Designing a small protein binder for a DMP19 domain

The target is the DNA mimic protein DMP19 C-terminal domain-containing protein from Paenibacillus athensensis.

Target sequence: MKEESYIMKEYLTRLLEGKDDDLLLNVLQIIMDKCAYGQRMDALSSAERMIYLLGVFEGEMNNGGFSQYLFNSSGKYAYETVQALKIINAEHTASLLEKSIRIYKNGPTNDGRNEPEEDELMEEQVDALNDLDRQFFAYNDHIHDLQFAYMINHRDEF

Starting binder: MDLEELIEKYPEKEALRELVEEMEKIGFKPKALINYLEGEEVTEYQIKFQFFQIENILKKLER

The predicted pose of the binder on its target:
Amino acid sequence: MKEESYIMKEYLTRLLEGKDDDLLLNVLQIIMDKCAYGQRMDALSSAERMIYLLGVFEGEMNNGGFSQYLFNSSGKYAYETVQALKIINAEHTASLLEKSIRIYKNGPTNDGRNEPEEDELMEEQVDALNDLDRQFFAYNDHIHDLQFAYMINHRDEF
Amino acid sequence: MDLEELIEKYPEKEALRELVEEMEKIGFKPKALINYLEGEEVTEYQIKFQFFQIENILKKLER
Repeated sequence: MKEESYIMKEYLTRLLEGKDDDLLLNVLQIIMDKCAYGQRMDALSSAERMIYLLGVFEGEMNNGGFSQYLFNSSGKYAYETVQALKIINAEHTASLLEKSIRIYKNGPTNDGRNEPEEDELMEEQVDALNDLDRQFFAYNDHIHDLQFAYMINHRDEF
Repeated sequence: MDLEELIEKYPEKEALRELVEEMEKIGFKPKALINYLEGEEVTEYQIKFQFFQIENILKKLER
């Protein structure tokens, strides 16, 4: 019996017993350690990768919003994260992220570079991204609960 | 830690403003806490997640 598998199974069992938010963050911490904070993504099952992508996304949103998420290394997962949000039925949030990607990449000062630097965003881009940030913080999709549902439904994959 | 425990540990919003200012000095923009301090509605989970991240940042700085 492997210690990591036993610990993960215990956390998932506690999720079924009705949950405080610390259990989700504990699961996220285990997943982050397992993949060495993104350096060993091949160590994760598909279900674990889902939680990792969603956790990184929500964390960046809480810290700086869409512009930070897209500027940081997390932004390379933006399209996959859109799909992850759709899979857990967070359609409103997925739409916000899709819009943010288009705004971030299609600024009015497009000089032929593929990715703008965060400090090179135009005022109109910043204003639009801040508006999407406000919509995210209204928390219409209840992403926390949707992640619980996903983990419970896929508990054999953790 | 729930929001009531968090408020008890930081009994006035001034301590939270100081925390935000210190995090901003190192390039971290704690947007959920900023929204809370500005009177915007934030969920208890969003606050807990933000402190989870701050703790991880502080651990890296102590190395």

Every structure and outcome here is a computed prediction, and none rests on a binding measurement.

1. Q: What comes of swapping the binder's Met1 to Lys, at its N-terminus, and Glu44 to Met, in helix 4?

A: The candidate is predicted to bind worse. Neither it nor the starting design docks convincingly, so contacts offer no explanation.

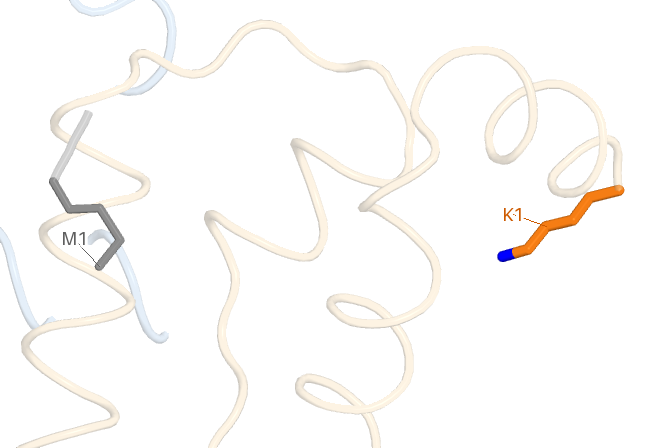
Met1 to Lys, with the old binder overlaid on the new pose and no target residue in range; close-ups show old side chains gray, new ones orange and target residues blue. These views use one predicted model apiece and draw its polar contacts as dashes; a bond that most other predictions lack is treated as absent in the text.

2. Q: What about Asn35 to His in helix 3, with Lys48 to Arg and Phe49 to Leu in helix 4?

A: These swaps are expected to hurt. The binding position is still uncertain, and the starting design remains the incumbent.

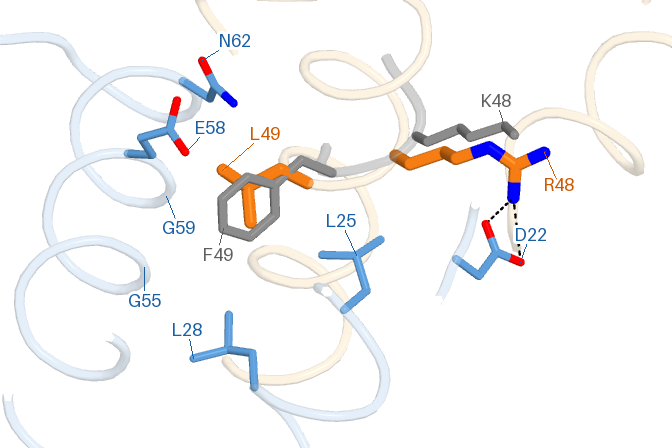
Phe49 to Leu and Lys48 to Arg, near target Asp22, Leu25, Leu28 and Glu58.

3. Q: How do Lys29 to Ser, in a loop, and Lys31 to Pro, in helix 3, fare?

A: The pair is predicted to be damaging. Two positive charges go, but without a reliable pose their role is unclear.

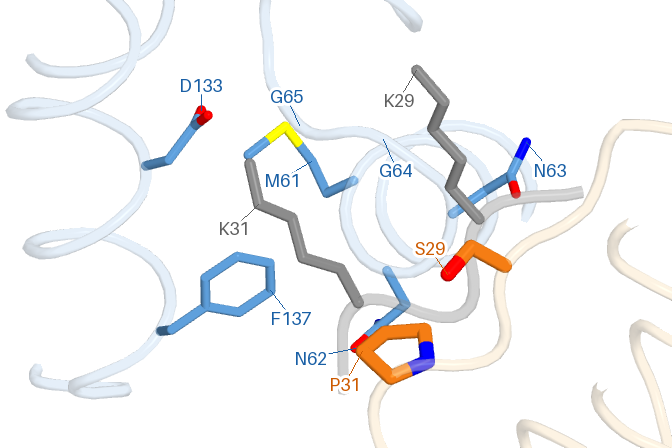
Lys31 to Pro and Lys29 to Ser, near target Asn62, Asn63, Asp133 and Phe137.

4. Q: And Ala15 to Gly, in a loop, with Glu44 to Pro, in helix 4?

A: This candidate is predicted to bind better and becomes the incumbent. A credible pose emerges, though neither new residue keeps contact with the target. The effect may be indirect: glycine frees the backbone, while proline can suit the start of a helix.

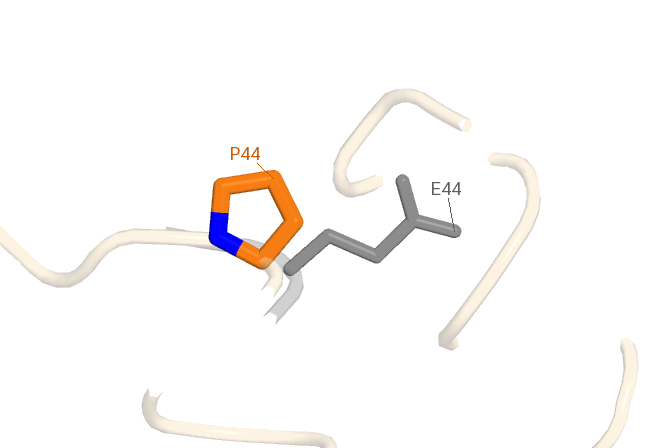
Glu44 to Pro, with no target residue near enough to draw.

5. Q: What follows from Lys31 to Thr in helix 3 and Glu41 to Asp in a loop?

A: They are expected to hurt, and the pose becomes unreliable. Binder Lys31 had formed a salt bridge with target Asp133, a backbone hydrogen bond with Asn62, and contacts with Asn63, Gly64 and Phe137. Binder Glu41 had rested against target Ala138. Short, uncharged threonine cannot make that salt bridge, a plausible but unisolated cause.

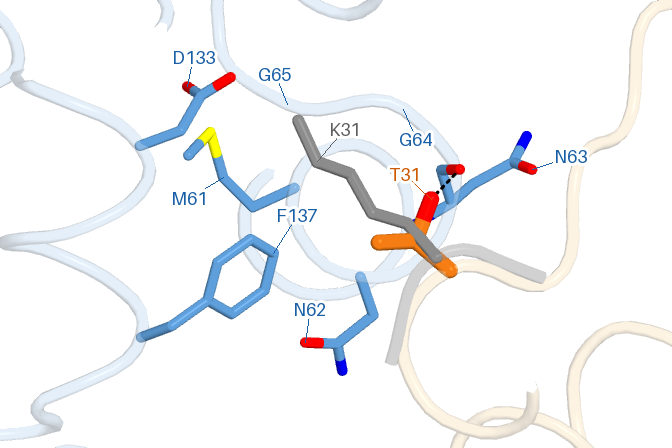
Lys31 to Thr, near target Asn62, Asn63, Gly64, Asp133 and Phe137.

6. Q: How does helix 4 take Phe52 to Arg and Asn56 to Glu?

A: The pair is predicted to be tolerated, ranking about level with the incumbent, which stays. Phe52 lay against target Leu25 and Gln29; arginine keeps the Leu25 contact and hydrogen-bonds to that residue's backbone and to Asn26. Binder Glu56 loses asparagine's hydrogen bond to target Gln29, so gain and loss may cancel.

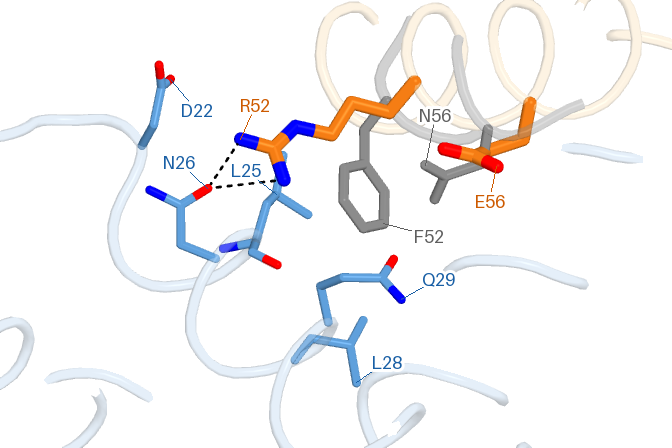
Phe52 to Arg and Asn56 to Glu, near target Leu25, Asn26 and Gln29.

7. Q: What happens with Lys29 to Asn in the loop and Phe49 to Leu in helix 4?

A: Binding is predicted to be worse, with no dependable pose. Binder Lys29 only grazed the target, whereas Phe49 covered target Leu25, Leu28, Gly55, Glu58 and Gly59. Glycines leave room on a helix surface for a flat ring, and leucine may fill that space less well.

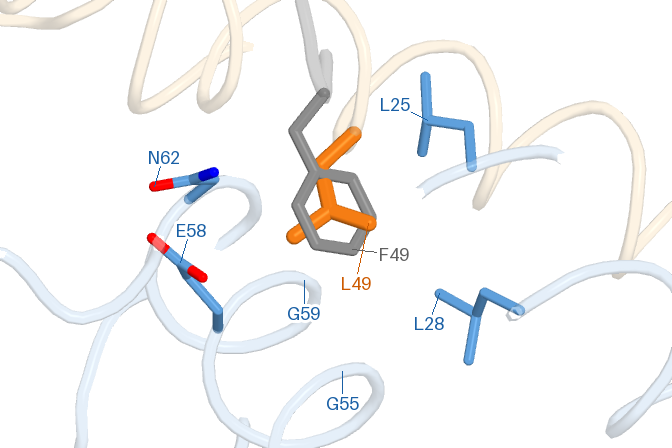
Phe49 to Leu, near target Leu25, Leu28, Gly55, Glu58 and Gly59.

8. Q: What does Ile26 to Tyr in helix 2 do alongside Phe52 to Arg in helix 4?

A: The combination is predicted to be advantageous and is carried forward. Binder Arg52 trades the ring's contacts with target Leu25 and Gln29 for a hydrogen bond to Asn26. Position 26 of the binder has no lasting target contact before or after. Unlike candidate 6, this one keeps Asn56, but Tyr26 could also contribute.

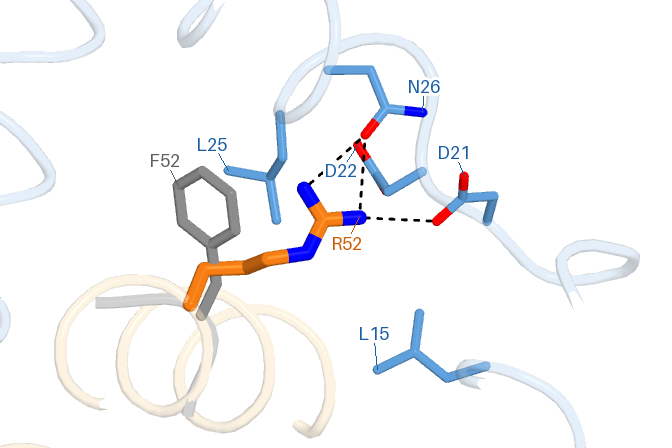
Phe52 to Arg, with the old binder overlaid on the new pose, near target Asp22, Leu25 and Asn26.

9. Q: How about Pro11 to Ser in a loop, with Lys48 to Arg and Phe49 to Leu in helix 4?

A: These are expected to hurt badly, and the docking turns uncertain. Binder Pro11 lay off the interface, Lys48 touched target Asp22 and Leu25, and Phe49 covered its patch around Leu25 and Gly59. Arginine preserves the charge, so the lost ring is again a suspect.

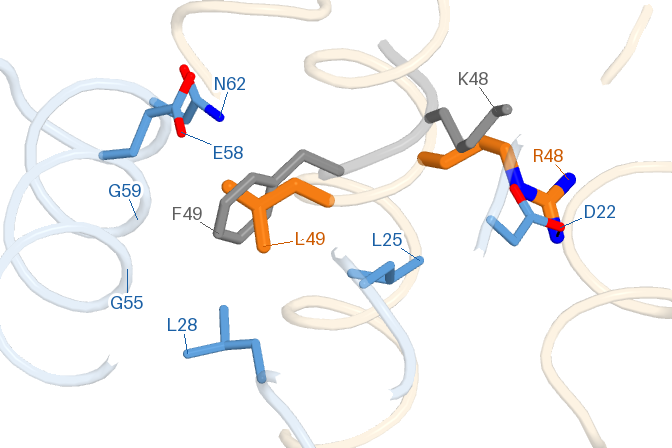
Phe49 to Leu and Lys48 to Arg, near target Asp22, Leu25, Leu28 and Gly59.

10. Q: What results from the loop swaps Pro30 to Ser and Glu41 to Asp, plus Glu55 to Ser in helix 4?

A: The trio is expected to help, and it takes over as incumbent. Pro30 only brushed target Asn62 and Asn63; serine, which has the backbone NH that proline lacks, bonds to Asn63 through its main chain. Binder Asp41 adds target Phe137 to its Ala138 contact, while position 55 stays off the interface. Binder Lys31 gains a hydrogen bond to target Asn130, though Gln50 and Gln53 lose theirs to the target backbone. Credit cannot be divided, but Asp41's presence here points toward Thr31 as the trouble in candidate 5.

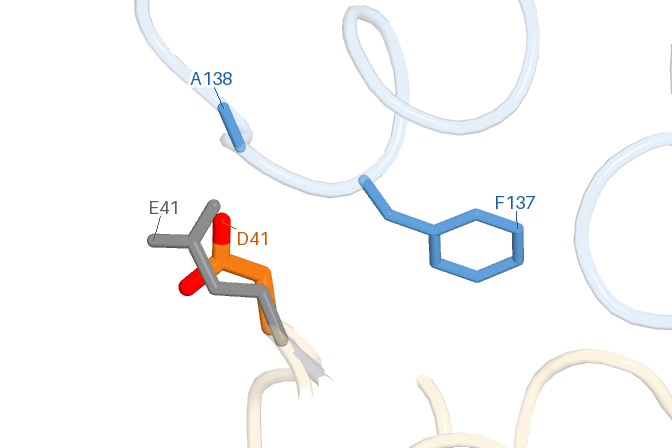
Glu41 to Asp, beside target Phe137 and Ala138.

11. Q: What is the effect of Phe28 to Leu in a loop, Ala32 to Asn in helix 3 and Lys60 to Met in helix 4?

A: This candidate is predicted to bind far worse and has no trustworthy pose. Binder Phe28 and Lys60 only skimmed the target, but Ala32 nestled against target Asn62 with a backbone-to-backbone hydrogen bond. A larger side chain may crowd that close approach.

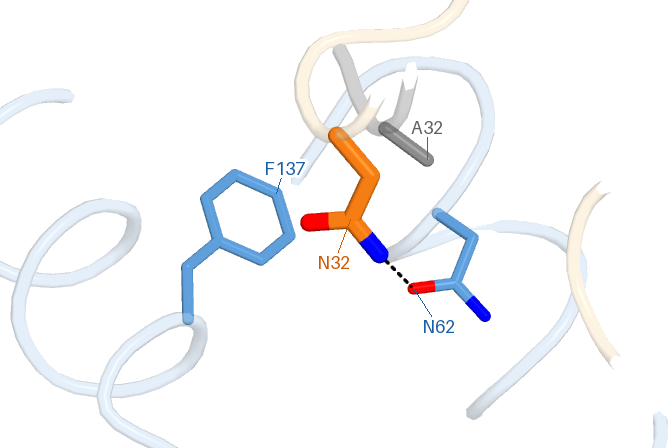
Ala32 to Asn, beside target Asn62 and Phe137.

12. Q: And Val42 to Ala in a loop, with Asn56 to Leu and Lys60 to Arg in helix 4?

A: The set is predicted to be very damaging. Binder Arg60 gains a salt bridge to target Asp33 and a hydrogen bond to Tyr37. However, Leu56 touches target Gln29 without asparagine's hydrogen bond, Ala42 nearly loses valine's contact with target Phe137, and binder Tyr45 leaves target Leu25. New contacts do not guarantee a better design.

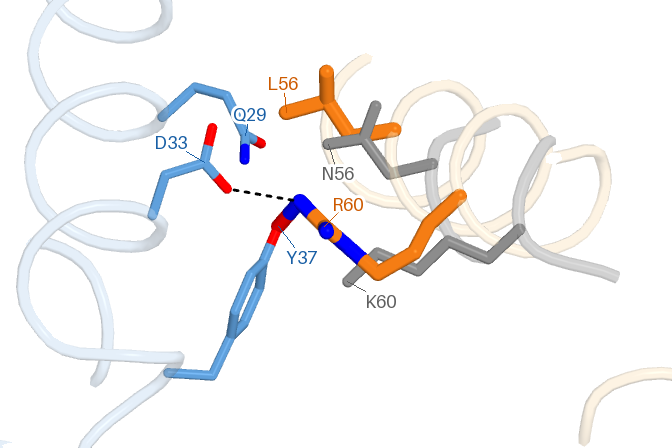
Lys60 to Arg and Asn56 to Leu, near target Gln29, Asp33 and Tyr37.

13. Q: What do Tyr10 to Phe in helix 1, Pro11 to Lys in a loop and Ile57 to Ala in helix 4 bring?

A: They are predicted to be advantageous, and all are kept. None holds a target contact before or after. Elsewhere, binder Arg52 and Gln53 gain hydrogen bonds to the backbone of target Leu25 and Gly59, respectively, while a few contacts lapse, including binder Val42 with target Phe137. A subtle reseating of helix 4 may be responsible.

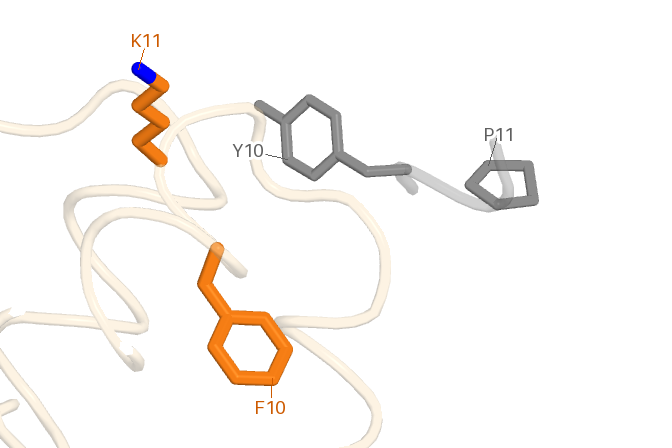
Pro11 to Lys and Tyr10 to Phe, with the old binder overlaid on the new pose and no target residue in range.

14. Q: How do Asn35 to Tyr in helix 3 and Phe49 to Lys in helix 4 fare?

A: A large drop in binding is predicted. Tyr35 reaches target Arg134 and Phe137, which asparagine hardly approached, but binder Asp41 and Gln46 lose Phe137. Lys49 hydrogen-bonds to the backbone of target Gly55 yet gives up the ring's contact with Leu28. A charged chain probably suits this partly greasy patch poorly.

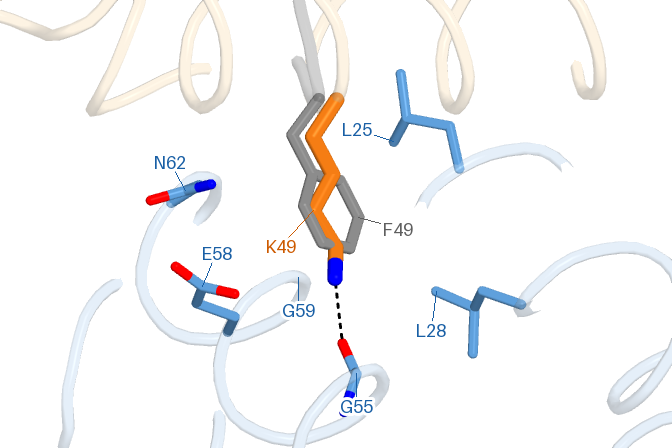
Phe49 to Lys, near target Leu25, Leu28, Gly55, Glu58 and Gly59.

15. Q: What about Phe28 to Tyr and Lys29 to Ile in the loop, with Gln53 to Asn in helix 4?

A: They are expected to hurt greatly, leaving the pose in doubt. Binder Phe28 was marginal, but in the incumbent Lys29 bonds to target Asn63 through its backbone and forms a salt bridge with Glu118, impossible for isoleucine. Asn53 may be too short for glutamine's hydrogen bond to target Gly59.

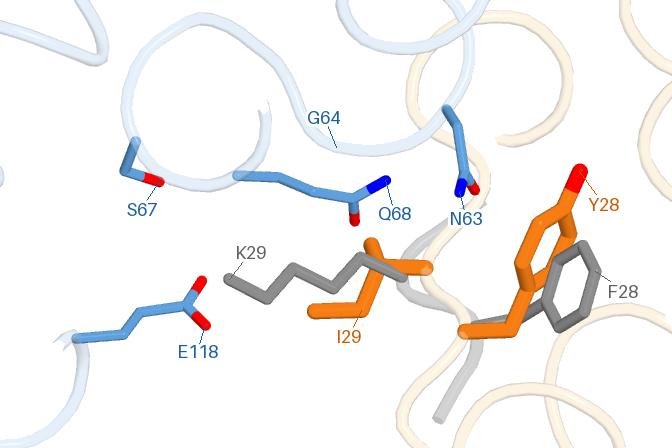
Lys29 to Ile and Phe28 to Tyr, near target Asn63, Gly64 and Glu118.

16. Q: How does helix 4 respond to Gln46 to Tyr, Lys48 to Gln and Gln53 to Asn?

A: The candidate is predicted to bind worse. Tyr46 retains glutamine's contacts with target Asn62, Phe137 and Tyr139, adding Phe136 and a hydrogen bond to Glu58. But Gln48 loses the salt bridge to target Asp22, Asn53 loses target Gly59, and binder Lys29 and Ser30 lose backbone bonds to target Asn63. These losses may outweigh anything tyrosine offers.

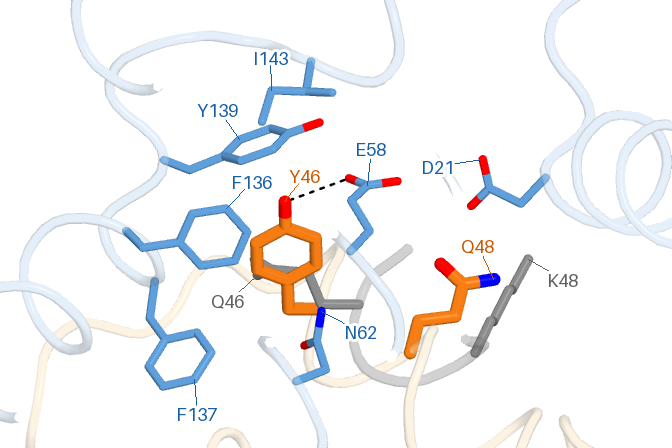
Gln46 to Tyr and Lys48 to Gln, with target Glu58, Asn62, Phe136, Phe137 and Tyr139.

17. Q: What comes of Tyr45 to Phe and Lys48 to Gly, both in helix 4?

A: The pair is predicted to be severely damaging, and no pose is convincing. Binder Tyr45 lay against target Leu24, Leu25 and His144, and phenylalanine removes only its hydroxyl. Glycine removes Lys48's salt bridge to target Asp22 and tends to destabilize helices, making it the likelier cause.

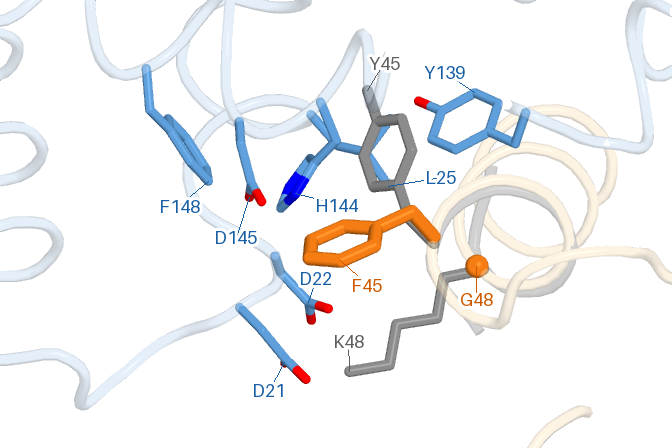
Tyr45 to Phe and Lys48 to Gly, overlaid on the earlier design's pose, near target Asp22, Leu25 and His144.

18. Q: What follows from Lys31 to Tyr and Asn35 to His in helix 3, with Gln50 to Phe in helix 4?

A: Predicted binding is much worse. Tyr31 keeps the backbone bonds to target Asn62 and Asn63 but loses lysine's salt bridge to Asp133 and hydrogen bond to Asn130. His35 settles against target Phe137 as binder Asp41 leaves it, and position 50 still only skims the surface. As in candidate 5, the missing charge may matter.

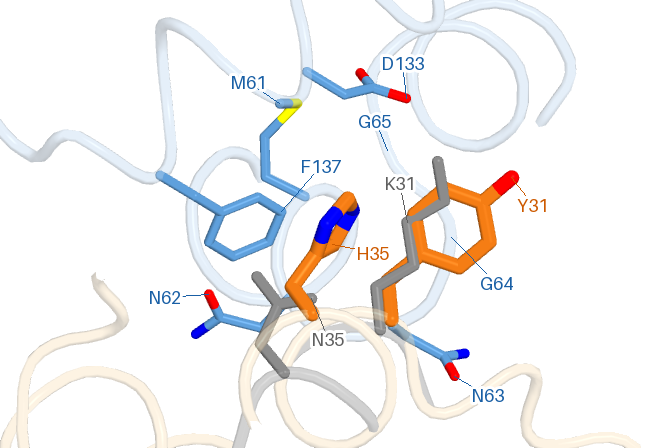
Lys31 to Tyr and Asn35 to His, near target Asn62, Asn63, Asp133 and Phe137.

19. Q: And Ala32 to Met in helix 3, with Tyr45 to Arg and Phe49 to Leu in helix 4?

A: These swaps are expected to hurt severely, and the binder no longer docks reliably. Methionine adds bulk where alanine fitted against target Asn62, and both rings that lay on target Leu25 disappear. Any of the three could be responsible.

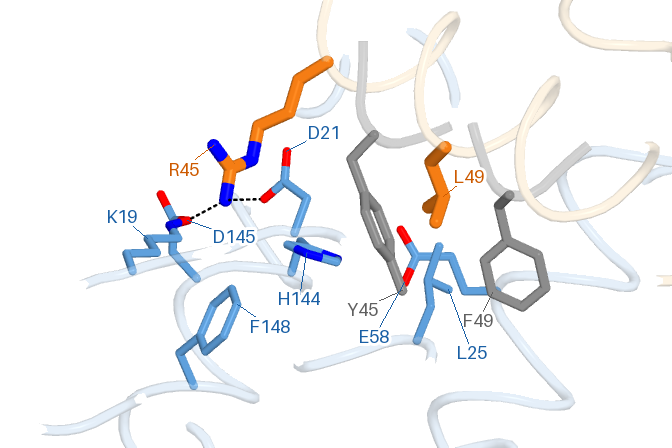
Phe49 to Leu and Tyr45 to Arg, near target Asp21, Leu25, Glu58 and His144.

The best design is candidate 13, which includes the swaps from candidates 4, 8 and 10. It is predicted to bind far better than the start, with a confidently modelled interface.

Final binder: MDLEELIEKFKEKEGLRELVEEMEKYGFKSKALINYLEGEDVTPYQIKFQFRQISNALKKLER

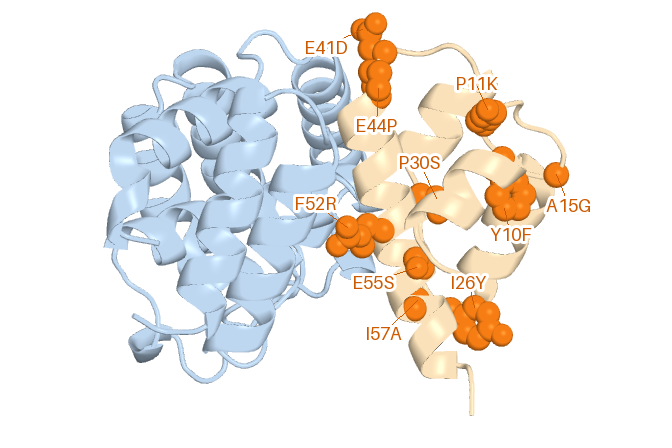
The final complex, with the target pale blue, the binder pale orange and side chains that differ from the start as orange spheres.

What does this target want? Since swaps always came in groups, preferences at single positions are inferences. The predictions favor a binder whose residues 29 to 32 bond through their backbone to target Asn62 and Asn63, with serine at 30 and a small alanine at 32. They also favor lysines at 29, 31 and 48, facing target Glu118, Asp133 and Asp22.

Along helix 4, they favor aromatic rings at 45 and 49 over the surface around target Leu25. Arg52, Gln53 and Asn56 supply hydrogen bonds to target Leu25 and Asn26, Gly59, and Gln29, respectively. Binder Asp41, Thr43 and Gln46 cover target residues 137 to 139.

The predictions disfavor candidates that remove those lysines, enlarge Ala32, shorten Gln53 or replace Phe49 with leucine or lysine, and added contacts can fail to make up for lost ones. Positions off the interface deserve attention too, since two improvements came entirely from swaps there.